Designing a minibinder against YgaV

YgaV is a putative helix-turn-helix transcriptional regulator, here from Bacteroidota. The site studied was a largely helical surface, rich in basic residues and bordered by strands and loops.

The target sequence, possibly a single domain: MGITKTIGFSEEINTMADILKALGHPARLSIMQYLANSPSCICNDLVLELPLAQPTISRHLSELKRVGLIQGQISGKNICYCINPQKWNEVLQHLETITVLVSKNKKC

The 69-residue starting binder: MSREEEYRLEAEEAATEIMEDAADNGEELTEDTARAKGEDIYSMVKDPDDRREVIRILYEVLAERFANQ

Computed backbone of the complex, before any changes:
Amino acid sequence: MGITKTIGFSEEINTMADILKALGHPARLSIMQYLANSPSCICNDLVLELPLAQPTISRHLSELKRVGLIQGQISGKNICYCINPQKWNEVLQHLETITVLVSKNKKC
Amino acid sequence: MSREEEYRLEAEEAATEIMEDAADNGEELTEDTARAKGEDIYSMVKDPDDRREVIRILYEVLAERFANQ
Repeated sequence: MGITKTIGFSEEINTMADILKALGHPARLSIMQYLANSPSCICNDLVLELPLAQPTISRHLSELKRVGLIQGQISGKNICYCINPQKWNEVLQHLETITVLVSKNKKC
Repeated sequence: MSREEEYRLEAEEAATEIMEDAADNGEELTEDTARAKGEDIYSMVKDPDDRREVIRILYEVLAERFANQ
């Protein structure tokens, strides 16, 4: 699966837009919040924590993993997930550039 | 709701997302490419029988969607 091919935009802006689009779903935001509140990577079945069918949760996990917001690996019989803190920081840094630009334009 | 009905609702959402993403990115989507994206989406379904079942239903949904174009 490649980076979006939206013509007229840089690879960096297309990549960031893809990540932000992945966050723009209630199930995926809920997964991120659950993982953020956990003291370590989660090796349990998220089906027990969310009101969604198992394939639905797996689809949302796949989307978060595709954009790099979470990392998963096999540990014995379990699959463990945790937030990728470097990717999360990249998102925060990008959003901060928008905040500065908004502060300079007070006519709205 | 039966398990099959639940999986069909999930597969309908997945198909919509696949097709909307392709449209947003200016990607021409074939049924074969859409099927491949679906297999990737469900690669993290732990139970192989469950994974096979939701993919089967997704294929049916995609076939209907492409037939109605």

All structures and binding outcomes below were computed, not measured. Each mutant was built from, and compared with, the best design so far, called the incumbent. Replacements always refer to the binder.

The first mutant combined Glu10Gln and Glu17Ala in the first helix. Both glutamates had formed salt bridges with target Arg59, and Glu10 also touched Pro55 and hydrogen-bonded to Thr56. Predicted binding deteriorated sharply. No reliable complex emerged, plausibly because the arginine had lost two acidic partners.

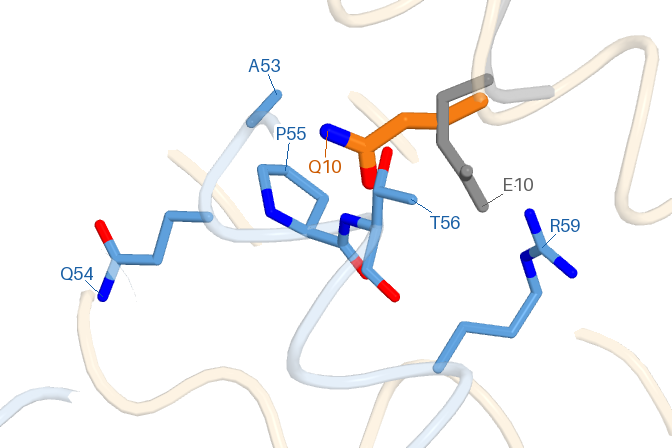
Glu10Gln is overlaid on the earlier pose near target Pro55, Thr56 and Arg59, with the old side chain gray, the new one orange and target residues blue. Here and below, any dashes link polar atoms that lie close in one sampled model; a bond that most other predictions lack is treated as absent in the text.

Next came Tyr7Phe and Lys46Leu. Tyr7, in the first helix, rested on target Pro55, while the loop residue Lys46 grazed target Gln54, Lys77 and Asn78. The computed verdict was a gain, and this mutant became the incumbent. Phe7 stayed on the proline, Leu46 met target Ile79, and binder Ile41 gained a backbone hydrogen bond to target Ser58. Less polar side chains probably suited these nonpolar partners, though either replacement could have been responsible.

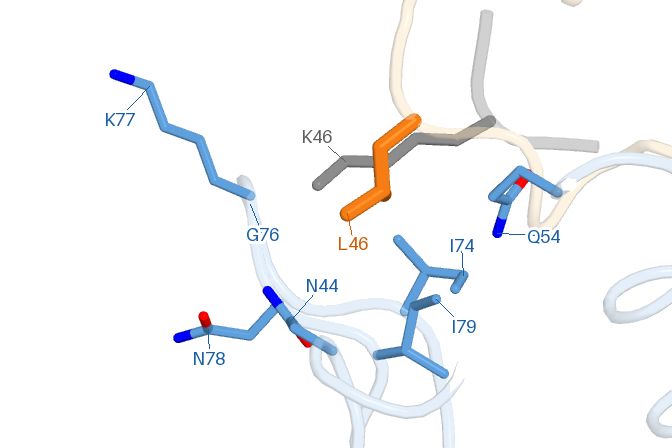
Lys46Leu is shown with target Gln54, Ile74, Lys77 and Ile79.

Asn25Ile, Tyr42Leu and Ser43His followed. Tyr42, in the second helix, leaned on target Pro55, whereas Asn25 only brushed the target's N-terminus and Ser43 its Ser58. In the prediction, the complex formed far less readily. The binder found no dependable placement, and losing the ring at 42 was one possible cause.

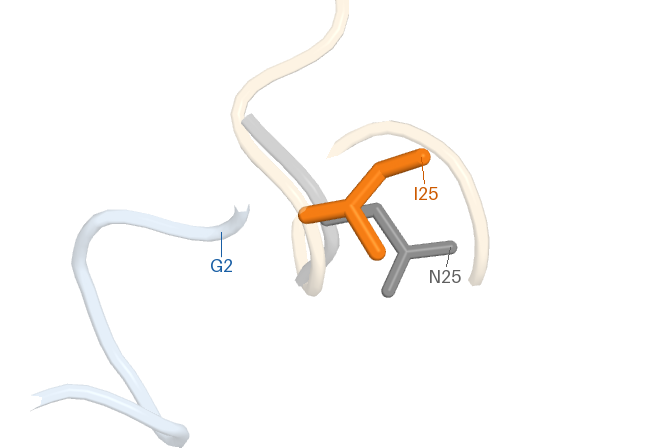
Asn25Ile is overlaid on the earlier pose beside target Gly2.

Met1Gln changed a residue with no steady contact, and the accompanying Phe7Tyr restored a hydroxyl to the ring against target Pro55. Binding probably weakened. Gln1 remained free and Tyr7 kept the proline contact, but the bond from binder Ile41 to target Ser58 disappeared. This suggested that position 7 preferred a purely nonpolar ring.

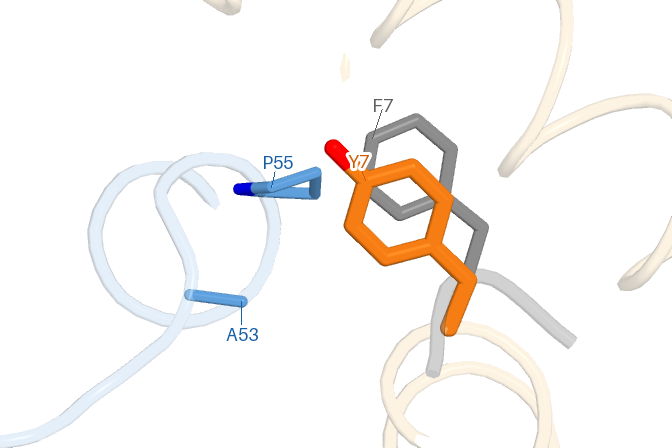
Phe7Tyr is shown with target Ala53 and Pro55.

Ile41Val and Leu46Glu altered a second-helix residue lying against target Arg59 and the loop residue on target Ile79. The binding call was a predicted loss. Both contacts survived, but Val41 lacked the backbone bond to target Ser58. A smaller side chain at 41, or a charge beside the nonpolar isoleucine, may have been costly.

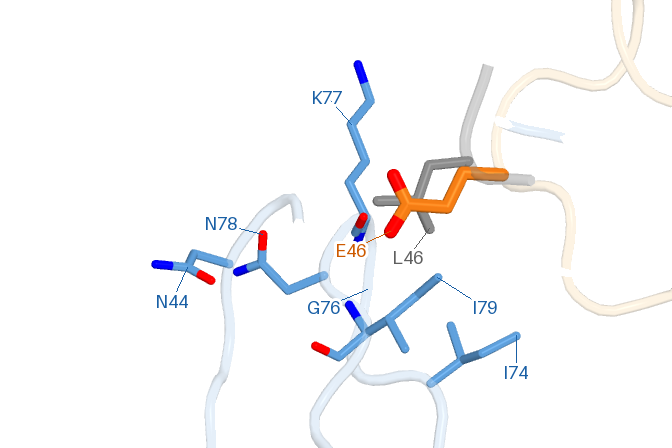
Leu46Glu is shown with target Ile74, Lys77 and Ile79.

Another mutant carried Met1Gln, Asp21Asn and Val54Ile. Met1 had no steady partner, Asp21 in the first helix sat near the similarly charged target Glu63, and Val54 in the third touched target Pro55. The modelled complex formed far more readily, and all three replacements entered the incumbent. Asn21 hydrogen-bonded to Glu63, Ile54 stayed on Pro55, and binder Glu17 gained a salt bridge to target Arg28, while binder Glu13 lost its bridge to Arg59. Turning repulsion into a hydrogen bond was a likely benefit, although the larger isoleucine may also have helped.

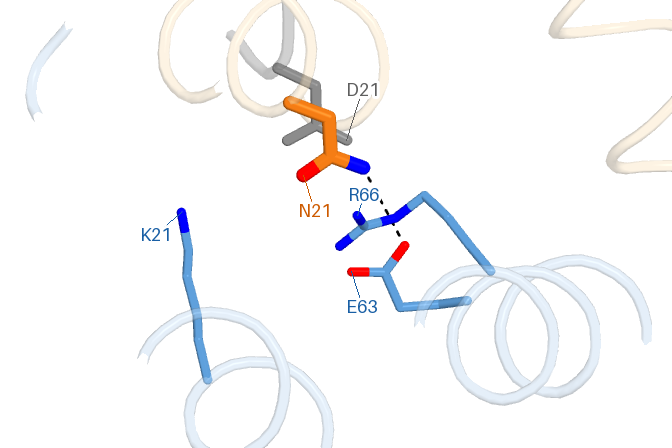
Asp21Asn is shown with target Lys21, Glu63 and Arg66.

Phe7Met and Leu46His replaced the ring on target Pro55 and the leucine that now touched both target Ile74 and Ile79. Binding probably deteriorated. Met7 hardly reached the proline, and His46 turned to target Gln54 and Lys77, so reduced nonpolar contact was a reasonable explanation.

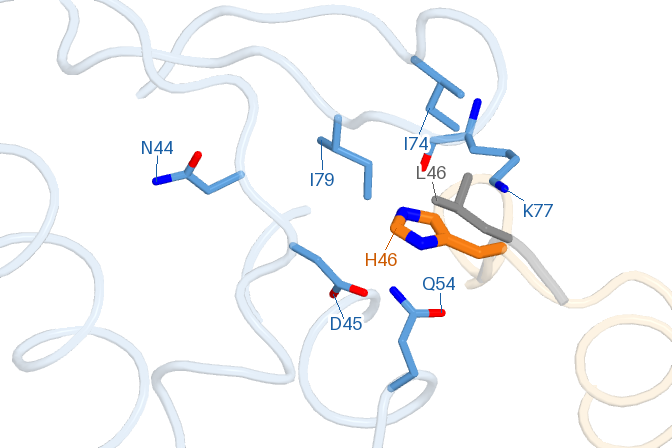
Leu46His is shown with target Gln54, Ile74, Lys77 and Ile79.

Gly26Gln, Ile41Val and Leu46Arg came together. The loop residue Gly26 had skimmed target Thr4, Ile41 lay against target Arg59 and Ser62, and Leu46 against the two isoleucines. The prediction was a loss. Gln26 made little contact, Val41 kept its backbone bonds but no longer nestled against Ser62, and Arg46 hydrogen-bonded to target Asn44 and Asn78. Those polar bonds apparently did not repay the lost packing.

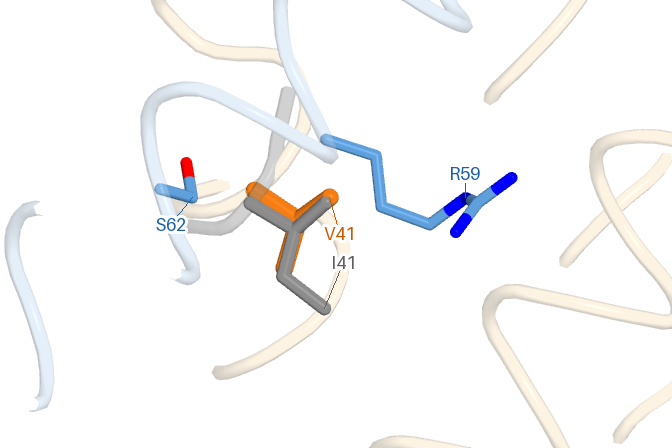
Ile41Val is shown with target Arg59 and Ser62.

Asn21Gln lengthened the partner of target Glu63, while Tyr42Phe removed a hydroxyl from a ring on target Pro55. The complex was predicted to form much less readily. With no trustworthy structure the cause stayed uncertain, but amide reach or the hydroxyl may have mattered.

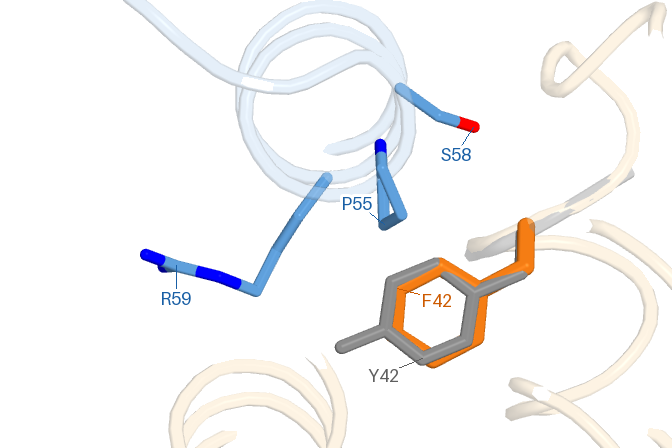
Tyr42Phe is shown with target Pro55, Ser58 and Arg59.

Glu10Pro, Glu17Pro and Asp24Leu replaced first-helix acids that between them bridged to target Arg59, Arg28, Lys5 and Lys21. Predicted binding fell steeply. No convincing arrangement was found, presumably because the charges were gone and prolines tend to break helices.

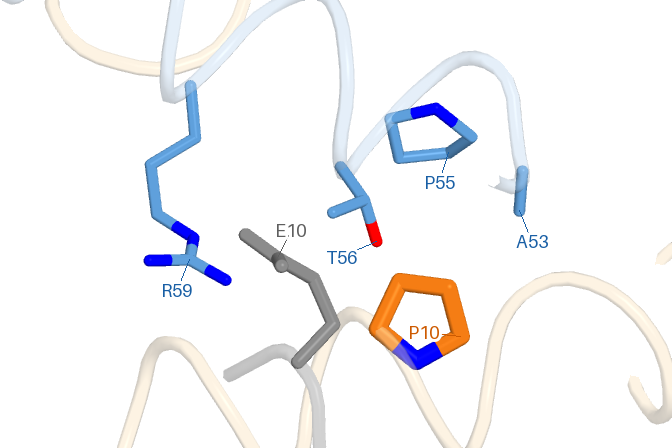
Glu10Pro is shown with target Pro55, Thr56 and Arg59.

Phe7Gly, Ile41Val and Tyr42Phe changed both rings on target Pro55 and the residue against target Arg59 and Ser62. The computed call was a large loss. Phe42 still touched the proline, but Gly7 had no steady contact, Val41 let go of Ser62, and binder Glu10 no longer lay against Pro55 or Arg59. Glycine, flexible and lacking a side chain, may have loosened the first helix.

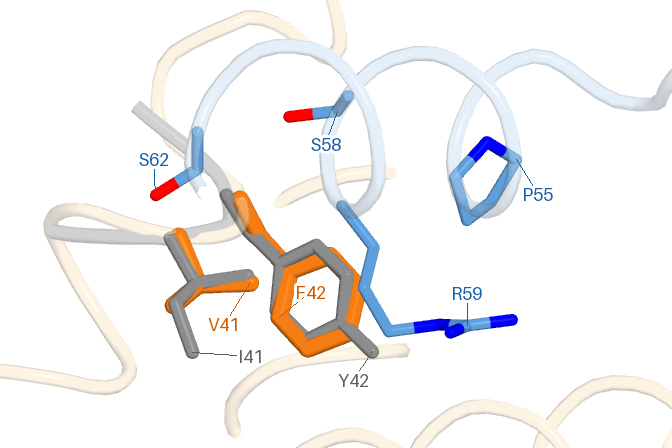
Ile41Val and Tyr42Phe are shown with target Pro55, Ser58, Arg59 and Ser62.

Glu20Trp, Asn21Ala and Gly26Leu were tried next. Asn21 had bonded to target Glu63, while Glu20 only grazed target Lys21 and Gly26 target Thr4. The modelled complex formed far less readily and had no reliable geometry. Losing the hydrogen bond or adding bulk nearby could have been responsible.

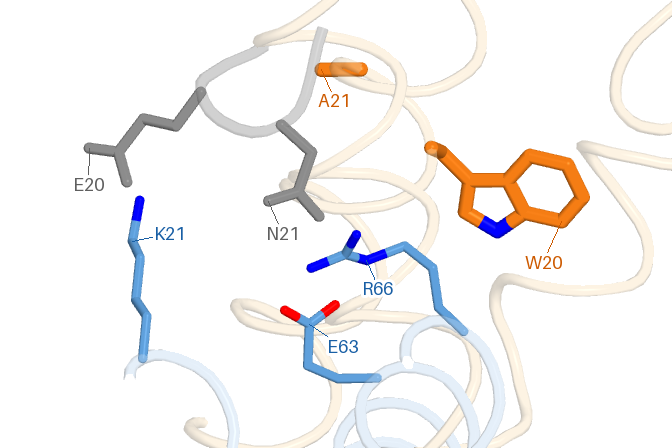
Glu20Trp and Asn21Ala are overlaid on the earlier pose near target Lys21, Glu63 and Arg66.

Arg3Lys and Thr33Glu, at helical positions without steady contacts, accompanied Leu46Lys at the target's isoleucine pair. Binding probably declined. Lys46 left the isoleucines, and binder Met44 lost contact with target Ser58 and Ile74. Since the other two positions stayed out of contact, the result suggested that leucine anchored this loop.

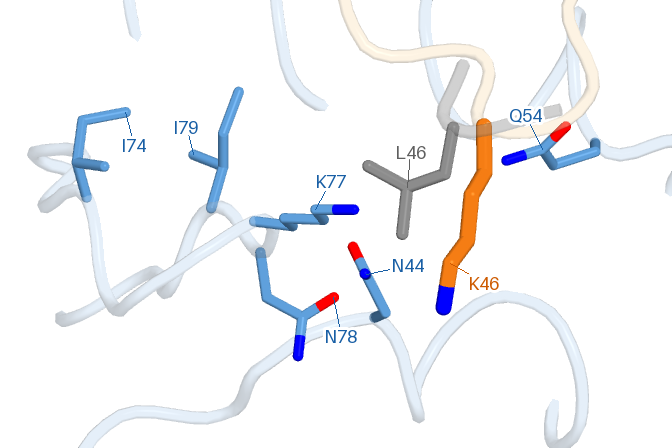
Leu46Lys is shown with target Gln54, Ile74, Asn78 and Ile79.

Ala23Tyr, Val45Glu and Leu46Tyr replaced residues that respectively brushed target Thr4, rested on Pro55 and touched the isoleucine pair. The call was a large predicted loss. Tyr23 found no steady partner, Glu45 traded the proline for a hydrogen bond to target Ser58, and Tyr46 kept only Ile79. A charge probably fitted poorly into the nonpolar cluster around the proline.

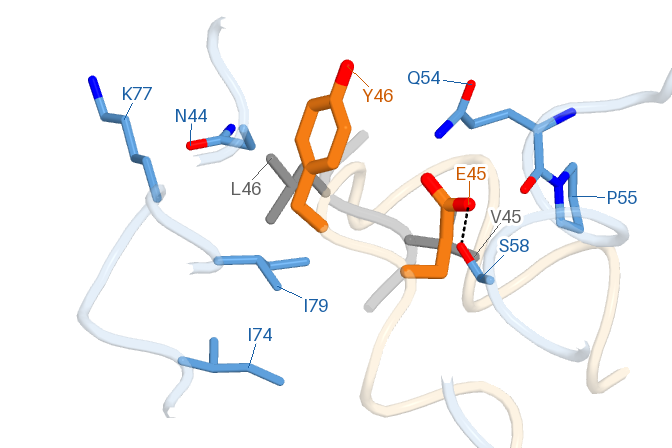
Leu46Tyr and Val45Glu are shown with target Pro55, Ser58, Ile74 and Ile79.

Glu10Gln, Ile41Gln and Leu46Trp changed two partners of target Arg59 and the leucine on the isoleucine pair. The complex was expected to form much less readily. Gln41 preserved its predecessor's contacts, but Gln10 exchanged the salt bridge for a hydrogen bond and left target Pro55, while Trp46 moved to target Asn44, Val47 and Gln54. Weaker charge pairing and the vacated isoleucines may both have contributed.

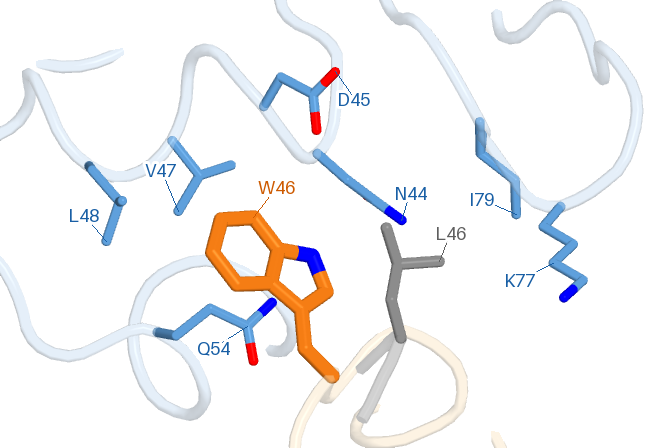
Leu46Trp is shown with target Asn44, Val47, Gln54 and Ile79.

Glu10Asp and Glu13Asp shortened two acids. Glu10 had spanned target Pro55, Thr56 and Arg59, whereas Glu13 scarcely reached the arginine. Predicted binding deteriorated greatly. Both aspartates formed salt bridges with Arg59, but Asp10 missed Pro55, and binder Asp24 lost its bridge to target Lys5. Side-chain length therefore seemed to matter as well as charge.

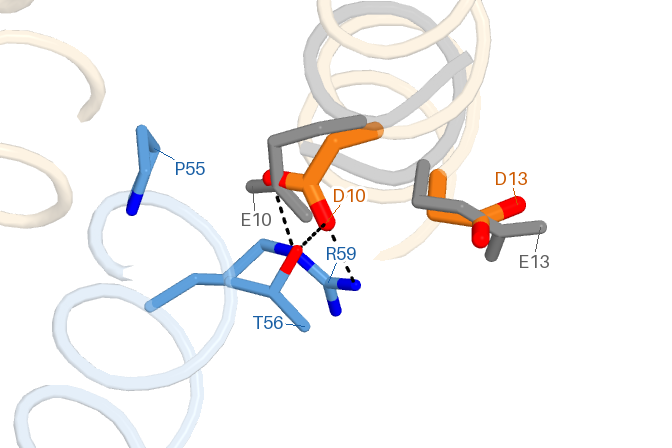
Glu10Asp and Glu13Asp are shown with target Pro55, Thr56 and Arg59.

The best design overall carried Met1Gln, Tyr7Phe, Asp21Asn, Lys46Leu and Val54Ile. It was predicted to bind far better than the start, with a confidently modelled interface.

Its sequence: QSREEEFRLEAEEAATEIMENAADNGEELTEDTARAKGEDIYSMVLDPDDRREIIRILYEVLAERFANQ

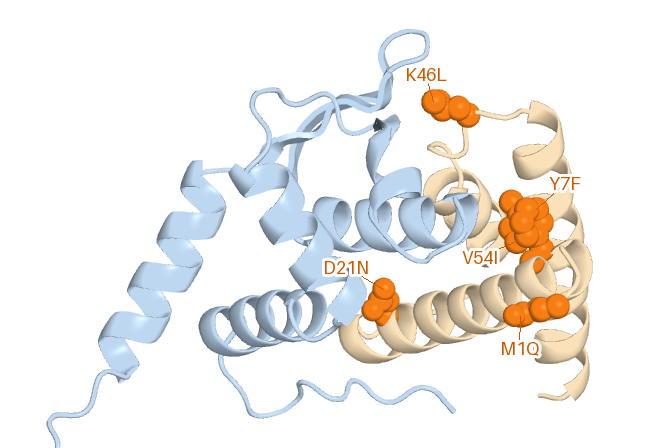
The final complex is shown with the target pale blue, the binder pale orange and side chains that differ from the start as orange spheres.

The predictions favored a binder that surrounded target Pro55 with aromatic and aliphatic side chains, namely Phe7, Tyr42, Val45 and Ile54. They also favored a nonpolar loop, with Leu46 on target Ile74 and Ile79, and Met44 against target Leu61, Ile74 and Tyr81. Binder Ile41 added packing against target Arg59 and backbone bonds to Ser58 and Ser62.

Along the first helix, the favored pattern was full-length glutamates at 10 and 17 for the target's arginines, Asp24 for its lysines, and a neutral asparagine at 21 facing its Glu63. Replacements came in groups, so individual preferences remained inferences. Within that limit, the predictions argued against neutralizing or shortening Glu10, placing prolines in the first helix, altering the residues at 7, 21, 41 or 42, and putting charges at 45 or 46 or a bulky ring at 46.